A Minibinder on Anthranilate Synthase Component II, One Substitution at a Time

The target is anthranilate synthase component II. The surface covered by the binder centers on a helix running from S10 to E21, and is flanked by the loop at P24 and E25, the strand I26 to V28, and a second patch around G102 and Y127. It mixes aromatic rings (F11, Y13, Y16) with polar and charged groups (Q17, E21, E27).

Target sequence: MIIIIDNYDSFTYNLYQYIGEIQPEIEVFRNDAISVEALREMKPSHIIISPGPGFPKSAGISKSVIAELGKETPILGICLGHQAIGEVFGAKVIHAETLFHGKTSMVSHNEKNLFCGIGSPFKVARYHSLVVDKENLPEELIVTARGPAGEIMALQHRKYPIFGLQFHPESIATEAGKKIIKKFLKIEK

The binder is a 65-residue minibinder. Its first helix lies along the target's helix, its second reaches toward P24, E27 and E21, and its N-terminal loop touches G102 and Y127.

Starting binder sequence: QEFSEEERRYHELRMEILYLFHQLNRKAKSLEERKRYFREWGKKMRTAPPEQYEAFIEELRRRLQ

In silico complex, binder last:
Amino acid sequence: MIIIIDNYDSFTYNLYQYIGEIQPEIEVFRNDAISVEALREMKPSHIIISPGPGFPKSAGISKSVIAELGKETPILGICLGHQAIGEVFGAKVIHAETLFHGKTSMVSHNEKNLFCGIGSPFKVARYHSLVVDKENLPEELIVTARGPAGEIMALQHRKYPIFGLQFHPESIATEAGKKIIKKFLKIEK
Amino acid sequence: QEFSEEERRYHELRMEILYLFHQLNRKAKSLEERKRYFREWGKKMRTAPPEQYEAFIEELRRRLQ
């Protein structure tokens, strides 16, 4: 079963529809409607942390899910979820130099894992005022994509199957977004 | 690049359709019914012109009543 943790974001249902066509055993829980222990007992094959407003500290169970389940269960964090991954492993989340409210950027990437088989750079949709601070990034986190100003646009944990995307792969404006999501879903425990 | 006002309107309608579809799909009585719903509505959202979006919302609202 695939689980989406919804941080009260309308993009959650784009993810739900797209992923459900691939794997209909999918459920959505709001970040304050379920405990980490209840999620663990469901034995999810994958967990996706949705976009959402504000800072990761206000995103319900999102950080706890990453910290407690991410060692063995594949986790994809999108926008706010990406920032929550940053914070769990000791990075800072700060205001972006530029506000993105429905704009696209050309993003370069490492051509590995989630980006394997995707041309670099590529166009992505962005809806964020916060970024993971690139200064003093914890050693556990690898930068896997960068925006035009060198800002972090994707992260991966060095050891655990934990992946973060600052951009929105579920948006029609993100080139190859469905390929990225499919690549994540092929990752197994 | 910013989205036009028309693009924003159609985006909002798509999001409402998908939210209502999620509620409908929670009422599915079996995994096979969920598979049919996902295939049916996935195809609609990929192929239908935006002029049909309001009719889809009305259909989903009726089925949820």
């Amino acid at each position: 079963m695939i689980i989406i943790i919804d941080n009260y974001d309308s993009f959650t249902y784009n993810l739900y529809q797209y992923i459900g066509e691939i794997q209909p055993e999918i459920e959505v829980f709001r970040n304050d409607a379920i405990s980490v222990e209840a999620l663990r007992e469901m034995k999810p094959s994958h967990i996706i942390i949705s976009p959402g407003p504000g800072f990761p500290k206000s995103a319900g169970i999102s950080k706890s899910v990453i910290a407690e389940l991410g060692k063995e269960t594949p986790i994809l964090g999108i926008c706010l979820g990406h920032q929550a991954i940053g914070e769990v492993f000791g990075a800072k989340v700060i205001h972006a130099e530029t506000l993105f409210h429905g704009k696209t950027s050309m993003v370069s990437h490492n051509e590995k894992n989630l980006f394997c088989g995707i041309g670099s750079p590529f166009k992505v949709a962005r809806y964020h005022s916060l970024v993971v601070d690139k200064e003093n990034l914890p050693e556990e986190l690898i930068v896997t994509a960068r925006g035009p100003a060198g800002e972090i646009m994707a992260l991966q944990h060095r050891k655990y199957p934990i992946f973060g995307l600052q951009f929105h792969p579920e948006s029609i404006a993100t080139e190859a977004g469905k390929k990225i999501i499919k690549k994540f879903l092929k990752i197994e425990k | 690049q910013e989205f036009s006002e028309e693009e924003r309107r159609y985006h909002e309608l798509r999001m409402e359709i998908l939210y209502l579809f999620h509620q409908l799909n929670r009422k599915a009585k079996s995994l096979e019914e969920r598979k049919r719903y996902f295939r049916e509505w996935g195809k609609k959202m990929r192929t239908a012109p935006p002029e049909q979006y309001e009719a889809f919302i009305e259909e989903l609202r009726r089925r949820l009543q």

Every structure and every binding outcome here comes from computation; none was measured at the bench.

1. Is F38Y likely to make the binder stickier toward the target? No, it is predicted to be far less sticky, and the starting design remains the baseline. F38, on the binder's second helix, packs against the target's Y16, Q17, G20, E21, P24 and I26, and its backbone hydrogen-bonds to Q17. With Y38 the model gives no reliable placement, so there are no new contacts to read. A likely reason is that the added hydroxyl brings polarity to a spot filled by a purely hydrophobic ring.

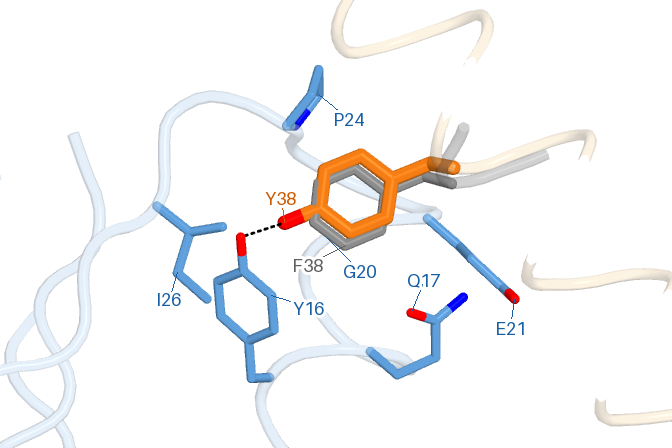
Close-up of F38Y, with the old side chain in gray, the new one in orange and the target's Y16, Q17, G20, E21, P24 and I26 in blue. Dashes in these pictures mark polar contacts in a single prediction; the text follows the consensus of the predictions, so the two can differ.

2. Tighter or looser binding after K35R? Neither, really: the prediction is about level, and the baseline stays. K35 sits on the second helix and rests against the target's P24, and R35 does the same. Both side chains are long and positively charged, which probably explains why the exchange changes so little.

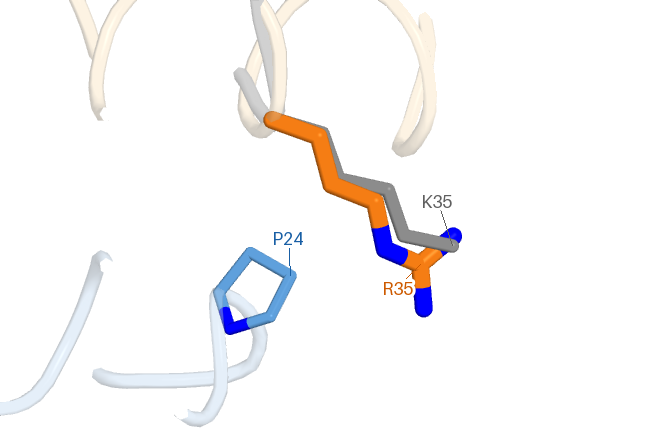
Close-up of K35R beside the target's P24.

3. Does binding survive E2D, L18F, R26K and R34H, made together, intact? No, it is predicted to weaken, and the baseline is kept. On the second helix, R34 hydrogen-bonds to the target's Y16 and to the backbone of I26, and forms a salt bridge with E27; H34 only packs on P24. On the first helix, K26 picks up a salt bridge with E27, while F18 trades L18's contacts with N14 and Q17 for T12, Y16 and V28. D2 has no steady contact, where E2 had only a slight one. The whole binder also shifts. Losing R34's charged contacts may well hurt, but four changes at once leave the blame shared.

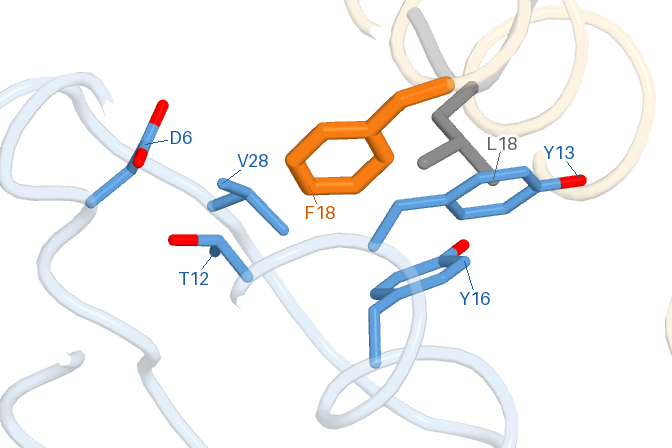
Close-up of L18F, the old binder laid onto the new pose, with the target's D6, T12, Y13, Y16 and V28.

4. Is H22Y an upgrade over the baseline for binding? Yes, a large one by prediction, and it becomes the new baseline. H22, on the first helix, packs on the target's Y13 and Y16. Y22 keeps both and adds V28. The larger aromatic side chain plausibly suits this patch of rings and aliphatic surface better. Elsewhere, F3 gains T104 and R14 gains I172, while H11 loses its packing on F11.

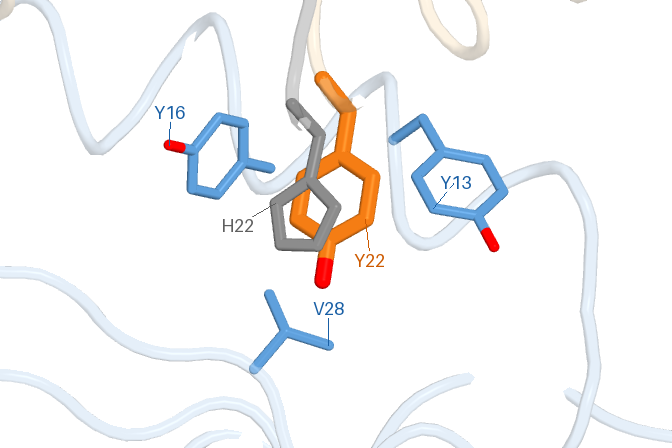
Close-up of H22Y with the target's Y13, Y16 and V28.

5. True or false: F38E would cost the binder some of its binding to the target. True; a large loss is predicted, and the baseline holds. The position is the one from trial 1, where F38 fills a site lined by the target's Y16, Q17, G20, E21, P24 and I26. Again the model finds no dependable pose for the variant. Glutamate replaces a hydrophobic ring with a negative charge, and the target's own E21 is close by, so a poor fit is the natural inference.

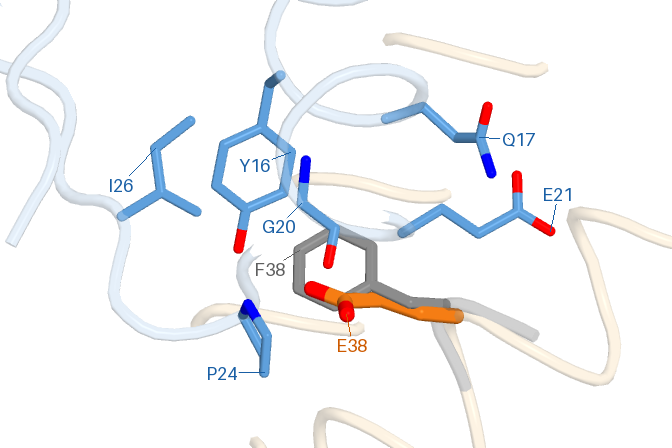
Close-up of F38E, the variant laid onto the earlier design's pose, with the target's Y16, Q17, G20, E21, P24 and I26.

6. Is H11E likely to make the binder stickier toward the target? Yes, it is predicted to be stickier, and it is carried forward. In the current baseline H11, on the first helix, makes only slight contact with the target's Y127, I172 and A173. E11 packs on the target's F11 and hydrogen-bonds to Y127. That new polar contact is the likeliest source of the gain, which comes even though F38's backbone hydrogen bond to Q17 disappears.

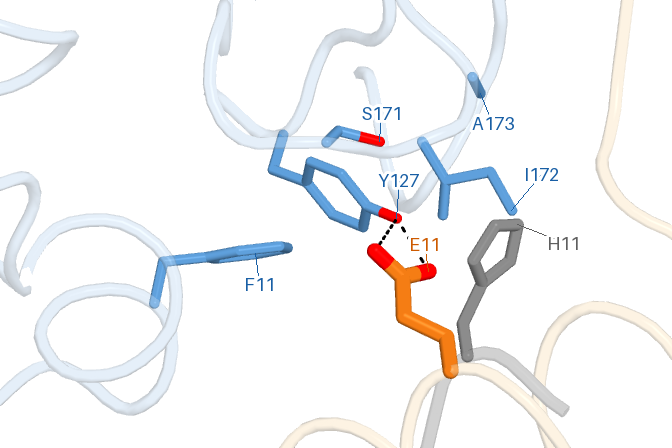
Close-up of H11E with the target's F11, Y127, S171, I172 and A173.

7. Tighter or looser binding after F3I, L18F, F21Y and W41F together? Far looser, by prediction, so the baseline does not move. F3, in the N-terminal loop, shares a backbone-to-backbone hydrogen bond with the target's G102 and packs on G102, K103, T104, Y127 and A173; I3 keeps no steady contact. F18 drops Q17, and Y21 hardly meets Q17, where F21 packed on both Y16 and Q17. F41, by contrast, packs on Q17 better than W41 did. The emptied loop site is the most visible loss, though the group cannot prove it decisive.

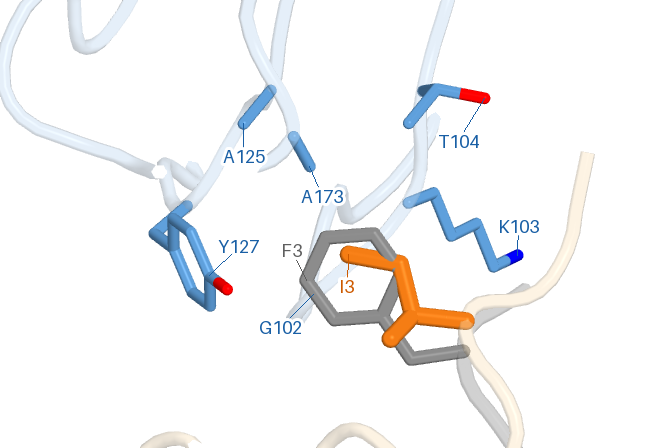
Close-up of F3I with the target's G102, K103, T104, A125, Y127 and A173.

8. Does binding survive L18A, K35R, R39L and W41F, made together, intact? Yes, and it is predicted to improve; all four join the baseline. A18 keeps L18's packing on the target's Y13 and N14, and its backbone now hydrogen-bonds to Q17. On the second helix, R35 stays on P24, L39 packs on E21, and F41 packs on Q17, which W41 only brushed. On the debit side, F21 loses its packing on Y16 and N25 its hydrogen bond there. The credit belongs to the group, since nothing here separates its members.

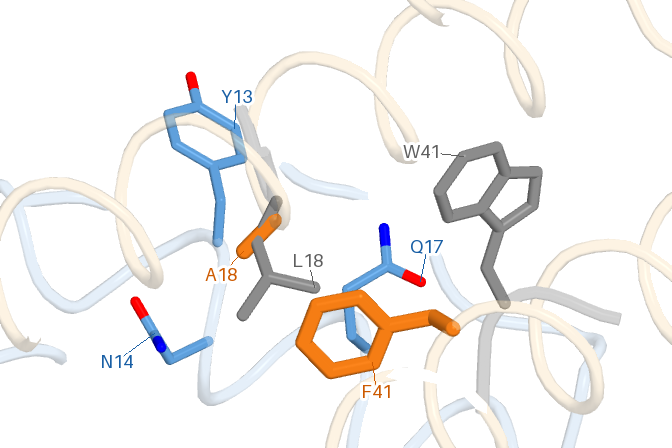
Close-up of L18A and W41F with the target's Y13, N14 and Q17.

9. Is F3M an upgrade over the baseline for binding? No, it is a sideways move by prediction, and the baseline stays. M3 keeps the backbone-to-backbone hydrogen bond with the target's G102 and the packing on G102, K103 and A173, but gives up T104 and Y127. Meanwhile E2 gains a salt bridge with K103, and E11 a hydrogen bond to Y127. Both side chains are large and hydrophobic, so one can plausibly stand in for the other.

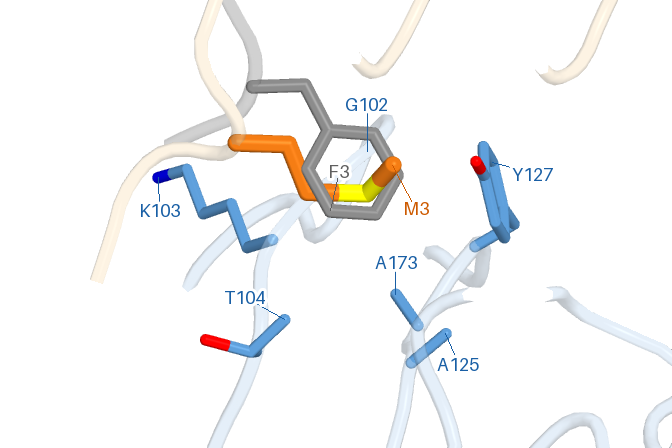
Close-up of F3M with the target's G102, K103, T104, A125, Y127 and A173.

10. True or false: F3A, E11F, R14H and L31M together would cost the binder some of its binding to the target. True, and the predicted loss is large; the baseline is unchanged. A3 only grazes the target's G102. The binder's new F11 leaves the target's F11 for I172 and A173. H14 still packs on I172 and adds a hydrogen bond to the target's N14, and M31 matches L31 on P24 and E25. R8 also loses its hydrogen bonds to the backbone of H101 and G102. Alanine is probably too small to fill F3's place, but the loss cannot be assigned to one change.

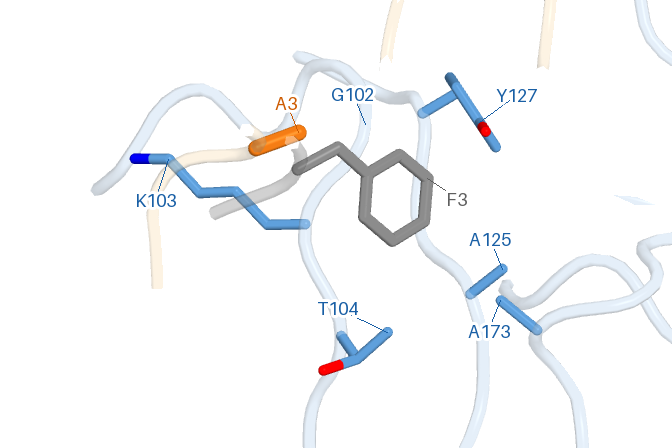
Close-up of F3A with the target's G102, K103, T104, A125, Y127 and A173.

11. Is Y10N likely to make the binder stickier toward the target? No, stickiness is predicted to be about unchanged, and the baseline stays. Position 10 is on the first helix, and neither Y10 nor N10 holds a steady contact with the target. A side chain that the interface does not use can plausibly change without much effect.

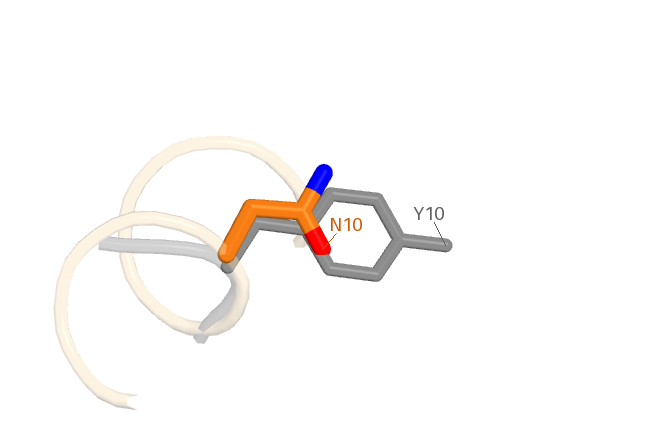
Close-up of Y10N, where no target residue is close enough to be drawn.

12. Tighter or looser binding after E11N? Looser, by prediction, and the baseline is retained. E11 packs on the target's F11, whereas N11 gives that up and only skims Y127. Asparagine is shorter and carries no charge, which may be why it cannot replace glutamate. Gains elsewhere, including an E2 salt bridge with K103 and an N25 hydrogen bond to Y16, do not make up for it; A18's backbone hydrogen bond to Q17 is also lost.

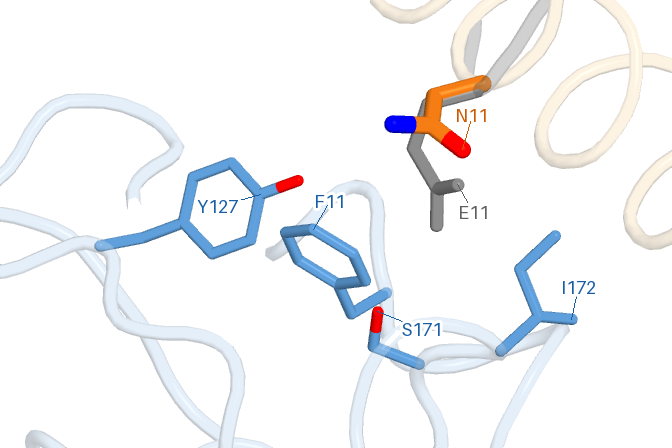
Close-up of E11N with the target's F11, Y127, S171 and I172.

13. Does binding survive R14V intact? Yes, and it is predicted to improve, so V14 enters the baseline. R14, on the first helix, packs on the target's I172, and V14 does too. A small hydrophobic side chain probably suits isoleucine better than a charged one. Nearby, E11 now packs on Y127 and S171 and hydrogen-bonds to Y127. Q1's backbone hydrogen bond to T104 and L39's packing on E21 drop out.

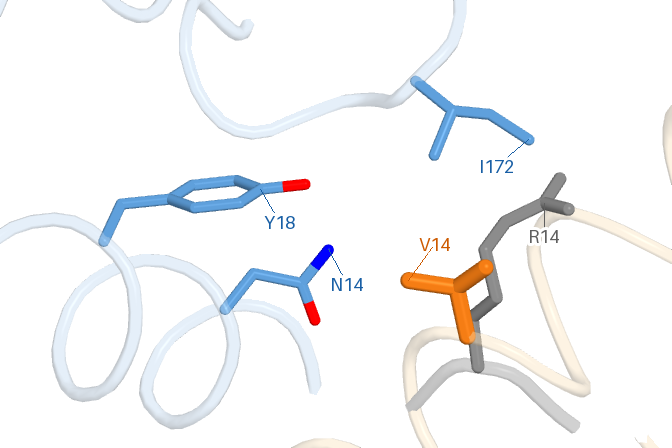
Close-up of R14V with the target's N14, Y18 and I172.

14. Is R35I an upgrade over the baseline for binding? No, it is another sideways move by prediction, and R35 stays. I35 packs on the target's P24 just as R35 does. Since the charge can go without a clear penalty, packing on the proline is probably what matters here. Y10 gains a contact with I172, and L31 loses one with E25.

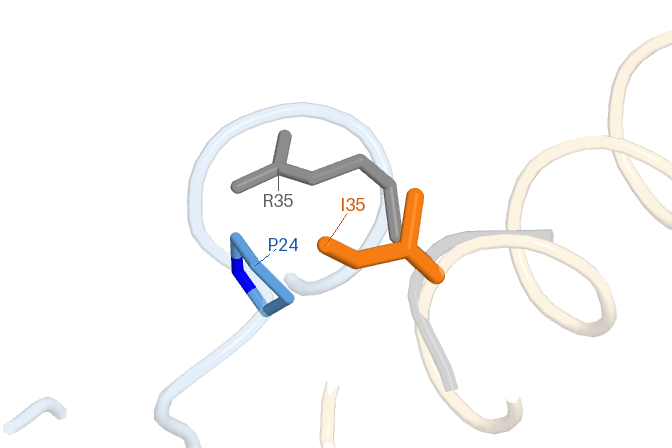
Close-up of R35I with the target's P24.

15. True or false: E11R would cost the binder some of its binding to the target. True; a large loss is predicted, and the baseline stands. E11 now packs on the target's F11, Y127, S171 and I172, with hydrogen bonds to Y127, S171 and the backbone of I172. R11 merely grazes this area. Reversing the charge likely forfeits the bonds that glutamate makes. V14 also comes off I172, and A18's backbone hydrogen bond to Q17 goes.

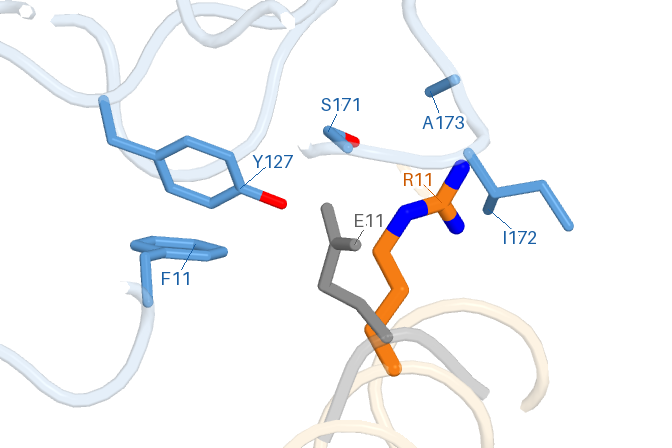
Close-up of E11R with the target's F11, Y127, S171, I172 and A173.

16. Is the set E2Y, F3H, L31I and R34Q likely to make the binder stickier toward the target? No, it is predicted to be far less sticky, and the baseline is kept. Y2 loses E2's packing on the target's K103. H3 keeps only a hydrogen bond to the backbone of G102. I31 leaves P24 and E25, and Q34 makes none of R34's contacts with Y16, I26 and E27. The pose shifts as well. Glutamine has no charge with which to pair with E27, a plausible part of the loss, but the four changes cannot be separated.

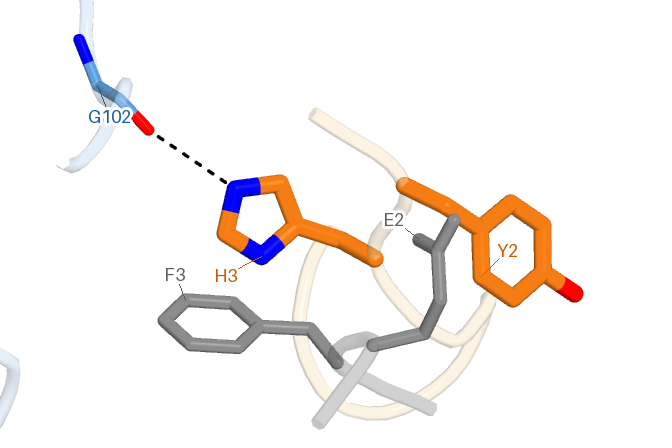
Close-up of F3H and E2Y, the old binder laid onto the new pose, with the target's G102.

17. Tighter or looser binding after V14N? Looser, by prediction, so V14 remains in the baseline. The binder's N14 still packs on the target's I172 and even gains a hydrogen bond to the target's own N14. Q1 and N25 recover hydrogen bonds to T104 and Y16, while A18's backbone bond to Q17 and F41's packing on Y18 are lost. The contact changes do not settle the matter; a polar side chain against I172 may simply be a poorer match than valine.

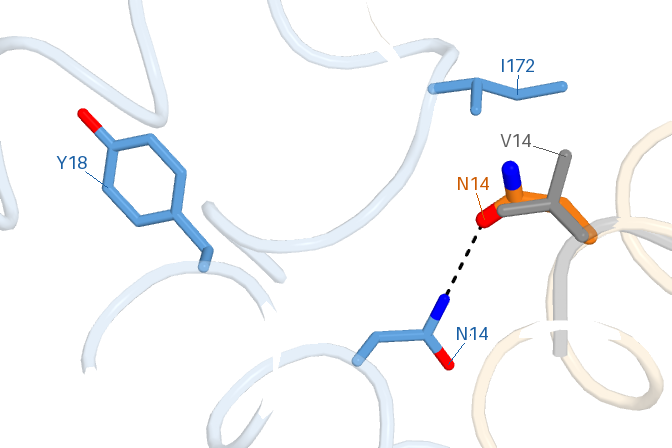
Close-up of V14N with the target's N14, Y18 and I172.

18. Does binding survive F41I intact? No, it is predicted to weaken, and the baseline stays as it was. F41, on the second helix, packs on the target's Q17 and Y18; I41 keeps only Q17. Losing the aromatic ring probably costs the contact with Y18. A18's backbone hydrogen bond to Q17 goes too, despite new contacts from Y10 to I172 and from F21 and N25 to Y16.

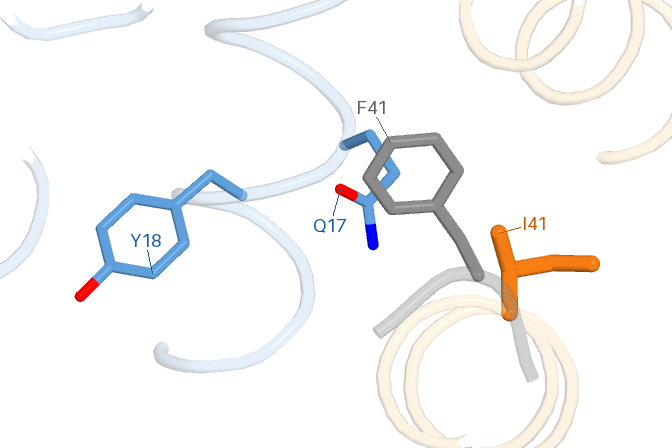
Close-up of F41I with the target's Q17 and Y18.

The best design overall is therefore the one reached in trial 13, carrying H22Y, H11E, L18A, K35R, R39L, W41F and R14V. It is predicted to bind far better than the starting design.

Final binder sequence: QEFSEEERRYEELVMEIAYLFYQLNRKAKSLEERRRYFLEFGKKMRTAPPEQYEAFIEELRRRLQ

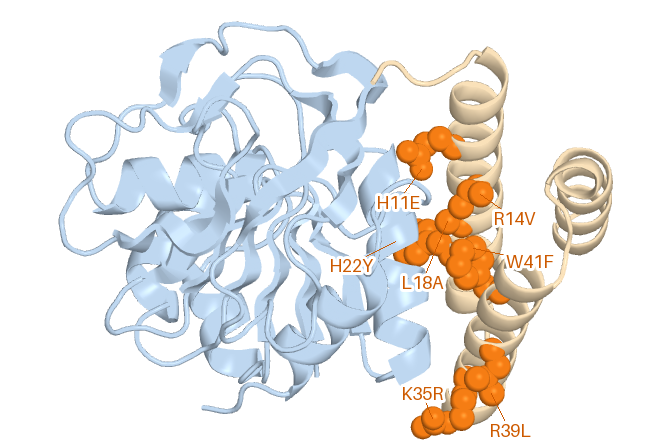
The whole final complex, target in pale blue and binder in pale orange, with the side chains that differ from the start as orange spheres.

What does this target want from a binder? The predictions favor a hydrophobic aromatic at position 38, set among Y16, Q17, G20, E21, P24 and I26; both a hydroxyl and a negative charge there are heavily penalized. They favor tyrosine over histidine at 22, against Y13, Y16 and V28. At 11 they favor glutamate, which can hydrogen-bond around Y127 and S171; histidine, asparagine and especially arginine fare worse. At 14, facing I172, valine is preferred to arginine or asparagine. At 41, phenylalanine is preferred to isoleucine.

Other lessons are softer. Position 3 seems to want a large hydrophobic side chain beside G102 and K103: phenylalanine and methionine come out level, while isoleucine, alanine and histidine appear only within losing groups. R34 is best kept for its contacts with Y16, I26 and E27, though it too was replaced only in groups. Alanine at 18 arrives with a winning group, so its own share is unknown. Position 35 accepts lysine, arginine or isoleucine against P24, and position 10 tolerates change. Above all, the predictions advise against putting polarity or charge where F38 sits, and against a positive charge at position 11.